# Side-chain swaps in a minibinder against a Paenibacillus ABM domain protein

The starting design is an 82-residue helical minibinder that lies across the β-strands of its target, an ABM domain-containing protein from Paenibacillus.

Target sequence: MFVKMYIYHVNLTRIAEYEKIMERADKLYKRYVNYELFYMESEEDPGKFIEVQTYASEELYEIGHKLINKDPEFMDLYQSFEAVLAPHNKEIHEETLRDH

Starting binder sequence: DSRRELIRYAARQIRELAREAREEAGDDDETREEIEQLADQYLSLIARVLRYVGDPRTKRQAVRQILKIFPRALEAALEAAR

Structure prediction before any mutation:
């Protein structure tokens, strides 16, 4: 299993828009790769989201993302995602979990 | 305390599902090993995600979501063996 985990803050006034972007992104990713996506908002830090993506292998992740990155819709989704991040904290923390 | 209980609950569910999948794999040693590795990976995933989630309700949501996807990973491993 290969796992990507992202932690970031969404603008509190744009959470509904963020959720639509995530739905669109999930549909795009599933066109190219078999993966699972879930995300959740922290209750103690409103607007903080933890996003988790699981892939069967790192190779499937790499092959899938090469194709995703070439899809014109991906750039539009990425720009939309950046636009809904909290205006004073646009940092995205990334963690990768690999097999031993 | 409640975090430990949640991890204990999740671990029981993961191990039970893995045991059932290993029984279904029968004497296919490669598939049984893959199932055991998946169980260890998903337990590690639970522990890692719960570090980034501070409140009990969101912790329970994280565990619920992971327990929803784990059976799909088990099914994929069993299907690949056929």
């Amino acid at each position: 299993m290969f796992v990507k985990m992202y932690i970031y803050h969404v603008n509190l006034t744009r959470i509904a828009e963020y959720e639509k972007i995530m739905e669109r992104a999930d549909k795009l990713y599933k066109r190219y790769v078999n993966y699972e996506l879930f995300y959740m908002e922290s209750e103690e830090d409103p607007g903080k989201f933890i996003e988790v993506q699981t892939y069967a292998s790192e190779e499937l992740y790499e092959i899938g993302h090469k194709l995703i990155n070439k899809d014109p819709e991906f750039m539009d989704l990425y720009q939309s995602f950046e636009a809904v991040l909290a205006p004073h904290n646009k940092e995205i923390h990334e963690e990768t979990l690999r097999d031993h | 305390d409640s975090r430990r209980e949640l991890i204990r609950y999740a671990a029981r569910q993961i191990r039970e599902l893995a045991r059932e999948a290993r029984e279904e794999a029968g004497d296919d040693d490669e598939t049984r090993e893959e199932i055991e590795q998946l169980a260890d990976q998903y337990l590690s995933l639970i522990a890692r995600v719960l570090r980034y989630v501070g409140d009990p309700r969101t912790k329970r949501q994280a565990v619920r979501q992971i327990l929803k996807i784990f059976p799909r990973a088990l099914e994929a491993a069993l299907e690949a063996a056929r």

Binder helix 2 runs from target M1 to a patch formed by target M5, I7, E95 and L97. The following loop meets the acidic target pair E43 and E44, and helix 3 crosses target M40, F38 and E36. All structures and outcomes here are computer predictions, not measurements. Each mutant is built on and compared with the baseline, the best design up to that point.

## 1. Q61I+I66W

Q61I+I66W ranks far lower than the starting design. Binder Q61 only grazes target Y39 and M40, while binder I66 rests on target F38. Tryptophan may be too bulky there, but the mutant has no reliable placement to show this.

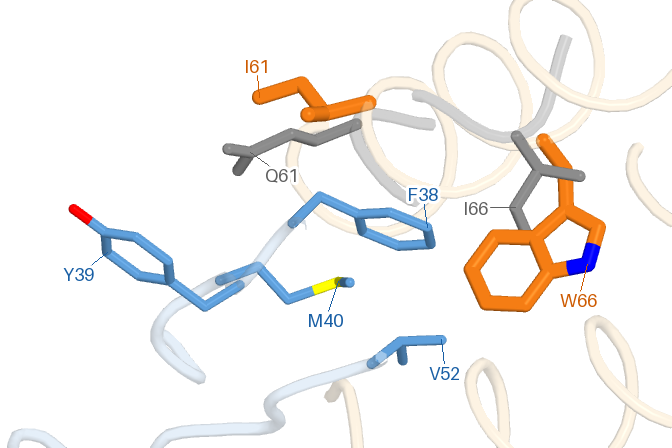
I66W and Q61I near target F38, Y39 and M40, with old side chains gray, new ones orange and target residues blue. Throughout, dashed lines are the polar contacts of just the one model drawn; only those that persist from model to model count as bonds in the text.

## 2. V53A+A62P

V53A+A62P is predicted to weaken binding greatly. Binder V53 and A62 originally touch target I50 and M40, respectively, and the mutant's position is uncertain. Alanine shortens a hydrophobic contact and proline probably distorts helix 3, so either could be responsible.

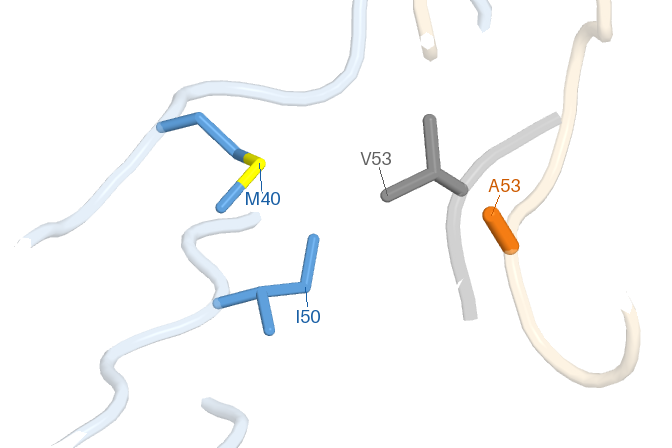
V53A, laid onto the baseline pose, beside target M40 and I50.

## 3. Y52E+D55Y

Y52E+D55Y is computed to be unfavorable. Binder Y52 lies against target M5, I7 and E95, hydrogen bonding to the last. Glutamate keeps I7, reaches target I50 and forms a salt bridge with target K48, but gives up M5 and E95. Binder Y55 touches target E43 and E44 without aspartate's hydrogen bonds. The new contacts apparently do not repay these losses.

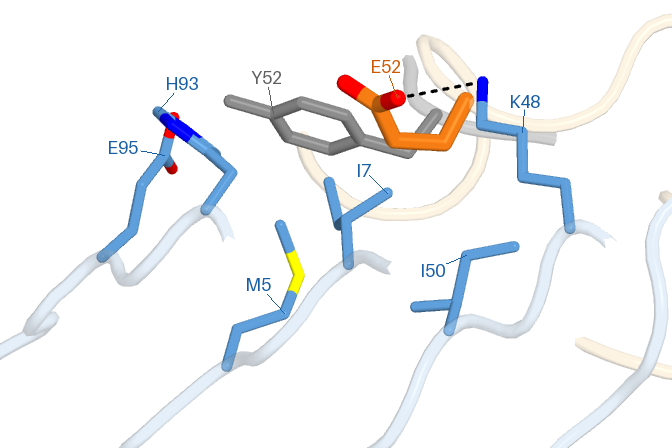
Y52E among target M5, I7, K48, I50 and E95.

## 4. Q41Y+Q65I

Q41Y+Q65I is expected to reduce affinity sharply. Binder Q41 hydrogen bonds to target D99 and the M1 backbone, and binder Q65 lies on target F38. No dependable complex emerges for the mutant, so loss of those bonds is only a possible cause.

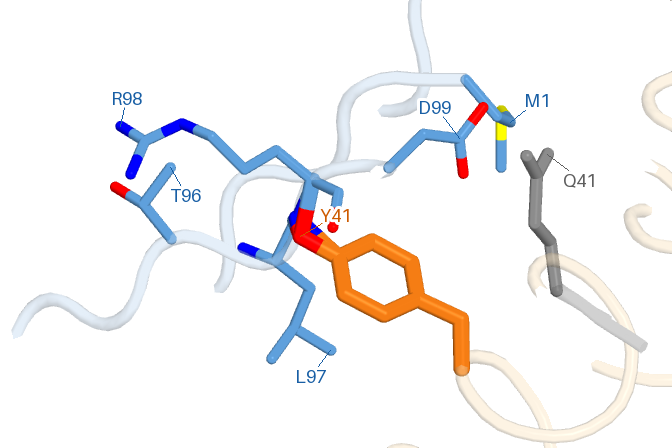
Q41Y near target M1, L97 and D99.

## 5. Y42H+T58S

Y42H+T58S ranks higher and becomes the baseline. Binder H42 touches target M1, as tyrosine did. At binder position 58, serine gives up target M40 and moves its hydrogen bond from the backbone of target E41 to that of E43. Binder L45, Y52 and G54 gain contacts with target V52, I50 and E44, respectively, suggesting that the smaller side chains let the binder settle more snugly.

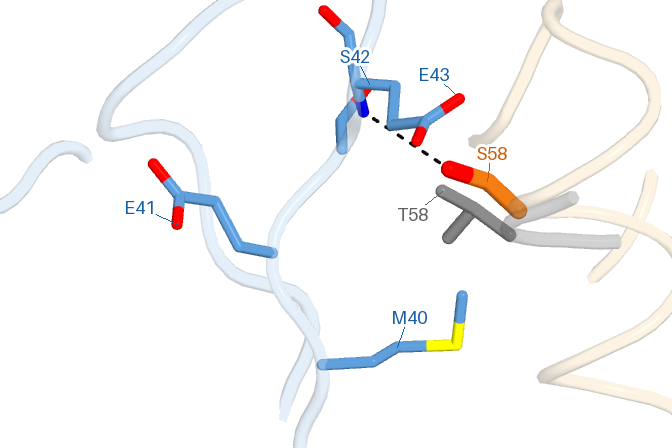
T58S beside target M40, E41, S42 and E43.

## 6. L45Y+Q65L

L45Y+Q65L is computed to be highly unfavorable. In the baseline, binder L45 meets target V52 and binder Q65 meets target F38. The mutant cannot be placed with confidence; a large, hydroxyl-bearing ring may fit poorly into leucine's nonpolar site.

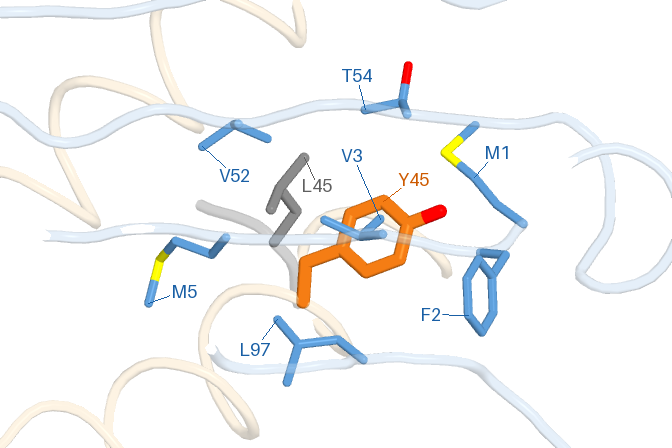
L45Y near target M1, V3, M5 and V52.

## 7. D55N+R72E

With D55N+R72E, predicted binding weakens greatly. Binder N55 removes a negative charge near target E43 and E44 and still hydrogen bonds to E44, though it loses the bond to the E43 backbone. Binder E72 replaces a salt bridge to target E36 with like-charge repulsion, a plausible but unisolated cause.

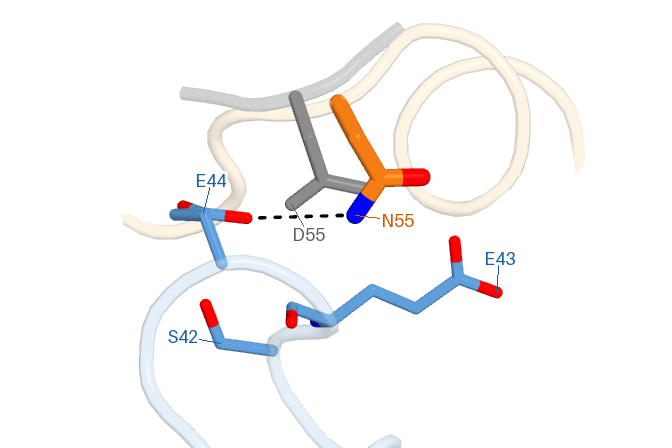
D55N beside target S42, E43 and E44.

## 8. Q41D+D55S

Q41D+D55S is expected to enhance affinity, and both swaps are carried forward. Binder S55 hydrogen bonds to target E43 and, through its backbone, to E44, without aspartate's repulsion. Binder D41 keeps the bond to the target M1 backbone but trades one to target D99 for a like-charge approach. Binder L45 also gains target M1 and V3. Charge relief in the loop and added packing may outweigh the new repulsion.

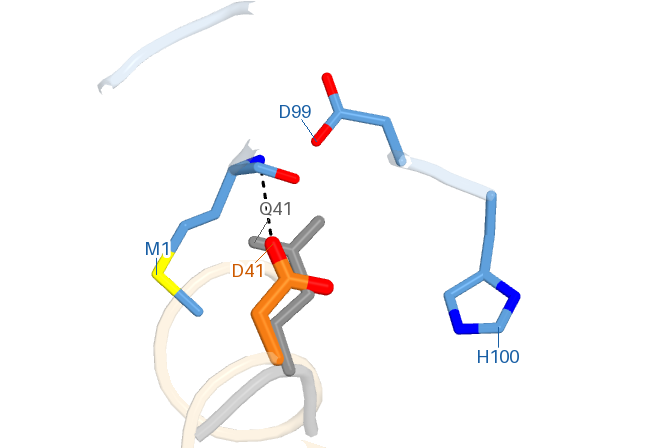
Q41D near target M1, D99 and H100.

## 9. Y52K+Q65V

Y52K+Q65V ranks far below the baseline. Binder Y52 by now covers target M5, I7, I50, H93 and E95, a broad surface that slender lysine would probably fill poorly. Valine at binder position 65, over target F38, is shorter than glutamine and less suited to a helix. The mutant's own contacts are unresolved.

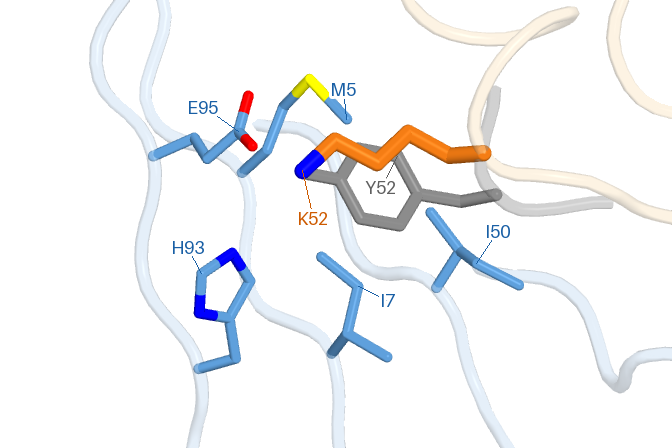
Y52K, laid onto the baseline pose, among target M5, I7, I50, H93 and E95.

## 10. D41V+Q65V

D41V+Q65V is predicted to weaken binding substantially. Binder V41 touches target M1 and D99 but loses the hydrogen bond to the M1 backbone, while binder V65 retains target F38. Binder L45 shifts from target M1 and V3 toward L97, and binder V49 leaves target M5. The missing bond may matter, although the two valines are not tested separately.

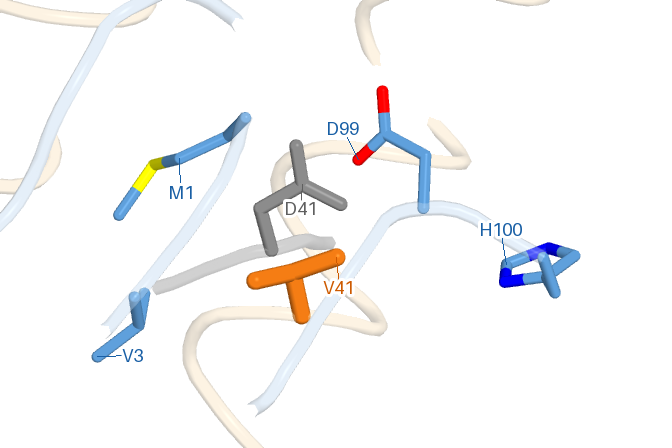
D41V near target M1, V3 and D99.

## 11. L45F+Y52N

For L45F+Y52N, the computed effect is strongly unfavorable. Binder L45 nestles among target M1, V3 and V52, where phenylalanine may crowd, and asparagine is probably too small to replace binder Y52 over target M5 and I7. No trustworthy arrangement is available to confirm either idea.

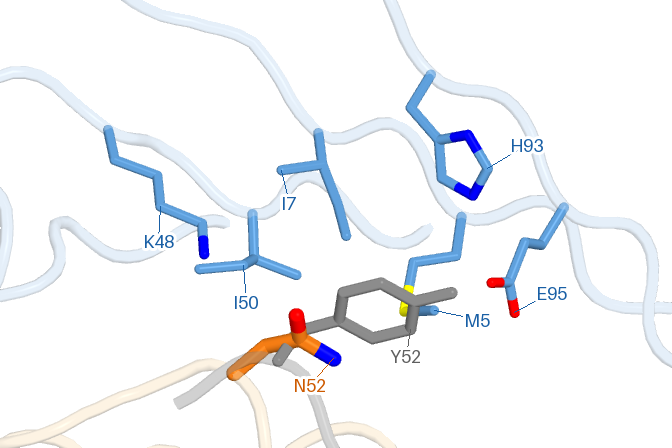
Y52N among target M5, I7, I50, H93 and E95.

## 12. Y52H+Q61E

Y52H+Q61E is predicted to strengthen binding and becomes the baseline. Binder H52 keeps a ring on target M5 and I7, a hydrogen bond to target E95 and a backbone bond to target K48, while releasing target I50 and H93. Binder E61 touches target M40, as glutamine did. Histidine thus preserves much of tyrosine's role, but the contacts do not explain the gain.

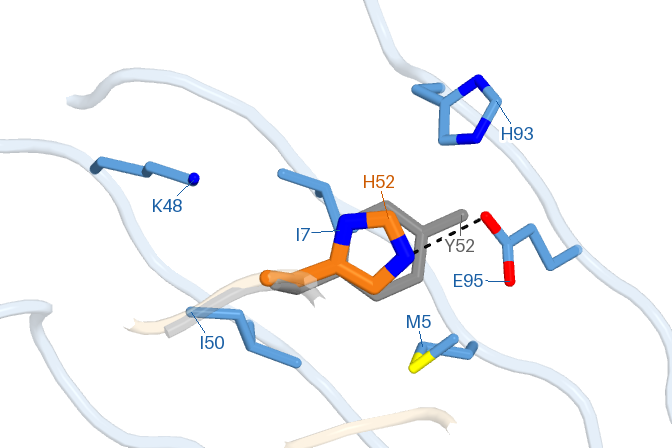
Y52H among target M5, I7, K48 and E95.

## 13. V49T+Q65L

A large reduction in affinity is expected for V49T+Q65L. Binder V49 only brushes target M5, I50 and V52, yet threonine would bring a hydroxyl into those nonpolar surroundings. Leucine removes the binder Q65 amide beside target F38. With the mutant's placement uncertain, either change could be costly.

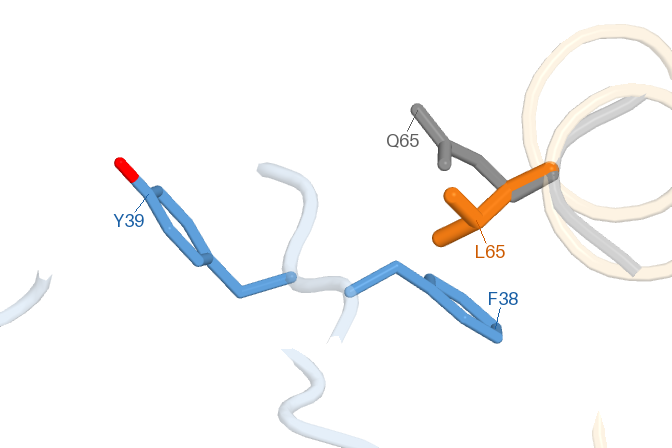
Q65L, laid onto the baseline pose, beside target F38 and Y39.

## 14. P71G+A73V

P71G+A73V ranks lower. Neither original binder residue has a persistent target contact, and of the replacements only V73 skims target E36. Binder H52 gains target I50, while binder V53 and A62 lose target I50 and M40, respectively. The effect may be indirect, through the shape or flexibility of helix 3.

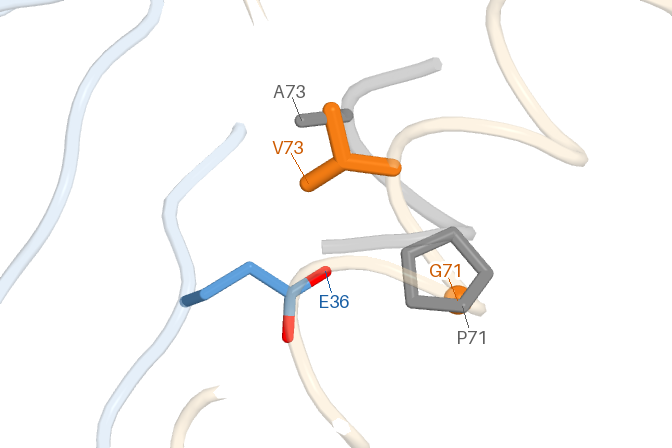
A73V and P71G with target E36.

## 15. R57S+A62W

R57S+A62W is computed to be unfavorable. Binder S57 hydrogen bonds to target E43, where arginine lay alongside it. Binder W62 extends beyond alanine's partner, target M40, to F38, Y39, I50 and V52. However, binder V53, S58 and Q65 lose their contacts with target I50, E43 and F38, suggesting that the large ring displaces its neighbors.

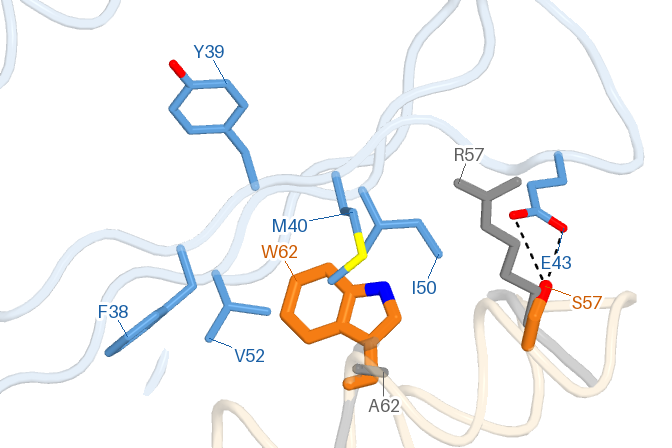
A62W and R57S with target F38, M40, E43 and I50.

## 16. R48F+S58Q

R48F+S58Q is expected to reduce affinity greatly. Binder R48 lies across target M5 and L97 and forms a salt bridge with target E95, which phenylalanine cannot do. Glutamine may be too long to reproduce the bond from binder S58 to the target E43 backbone. No clear binding geometry emerges.

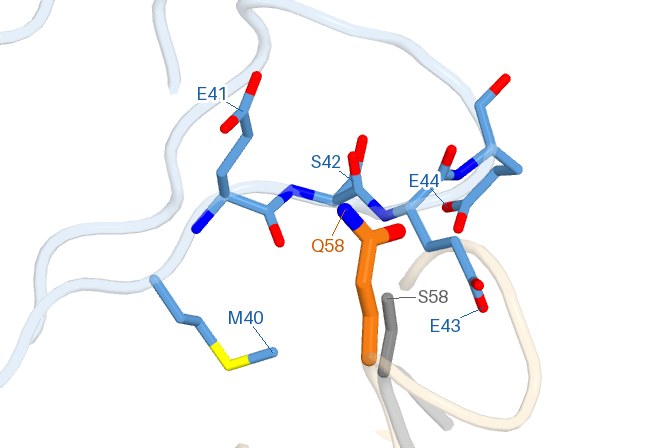
S58Q, laid onto the baseline pose, near target M40, E43 and E44.

## 17. L45I+R48F

L45I+R48F ranks far lower. Isoleucine changes the shape of the binder side chain facing target V52, and phenylalanine again removes the charge paired with target E95. The mutant has no reliable placement. Two large drops involving R48F point toward a need for arginine, without isolating it.

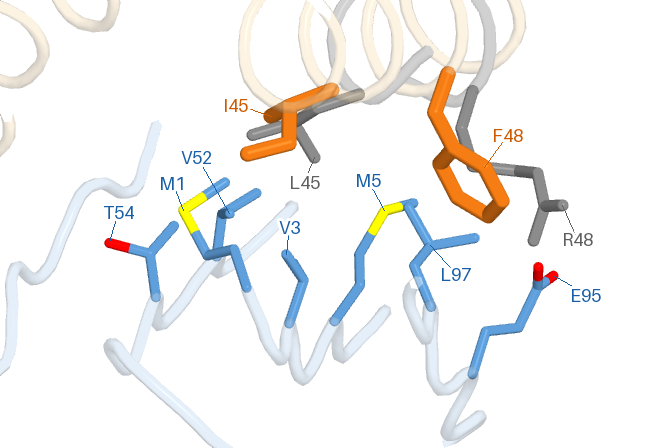
L45I and R48F near target M5, V52, E95 and L97.

## The final design and what the target favors

The best design is mutant 12, which carries Q41D+Y42H+Y52H+D55S+T58S+Q61E. It ranks far higher than the start, and its interface is predicted with confidence.

Final binder sequence: DSRRELIRYAARQIRELAREAREEAGDDDETREEIEQLADDHLSLIARVLRHVGSPRSKREAVRQILKIFPRALEAALEAAR

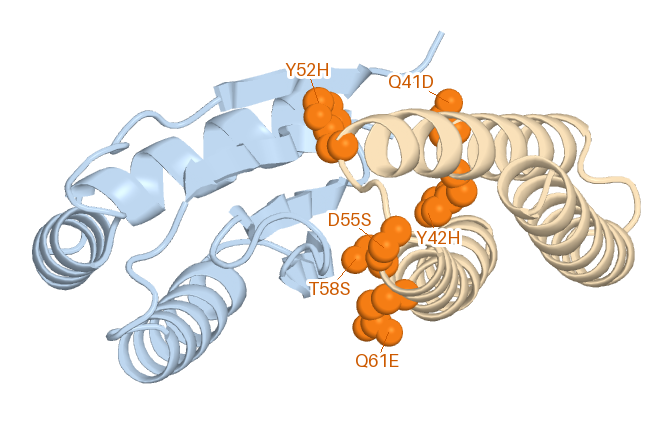
The final complex, with the target pale blue, the binder pale orange and side chains that differ from the start as orange spheres.

Because swaps come in pairs, preferences at single positions are inferences. On binder helix 2, the predictions favor a polar residue at 41 that bonds to the target M1 backbone, histidine at 42 and leucine at 45 against target V52. Binder R48 and H52 each combine nonpolar contact on target M5 with a polar link to target E95.

Beside acidic target E43 and E44, the predictions favor small, neutral hydrogen-bonding residues, with serine at binder 55 and 58. Modest nonpolar side chains at binder 53, 62, 66 and 69 cover target I50, M40 and F38, and binder R72 pairs with target E36. Binder Q65 appears worth keeping, since every mutant with a branched hydrophobic residue there ranks far lower.

The predictions disfavor removing the salt bridges at binder 48 and 72, losing the ring at 52, adding proline at 62, and placing bulky aromatics at 45, 62 or 66. Overall, they favor close fit and compatible charge over simply touching more of the target.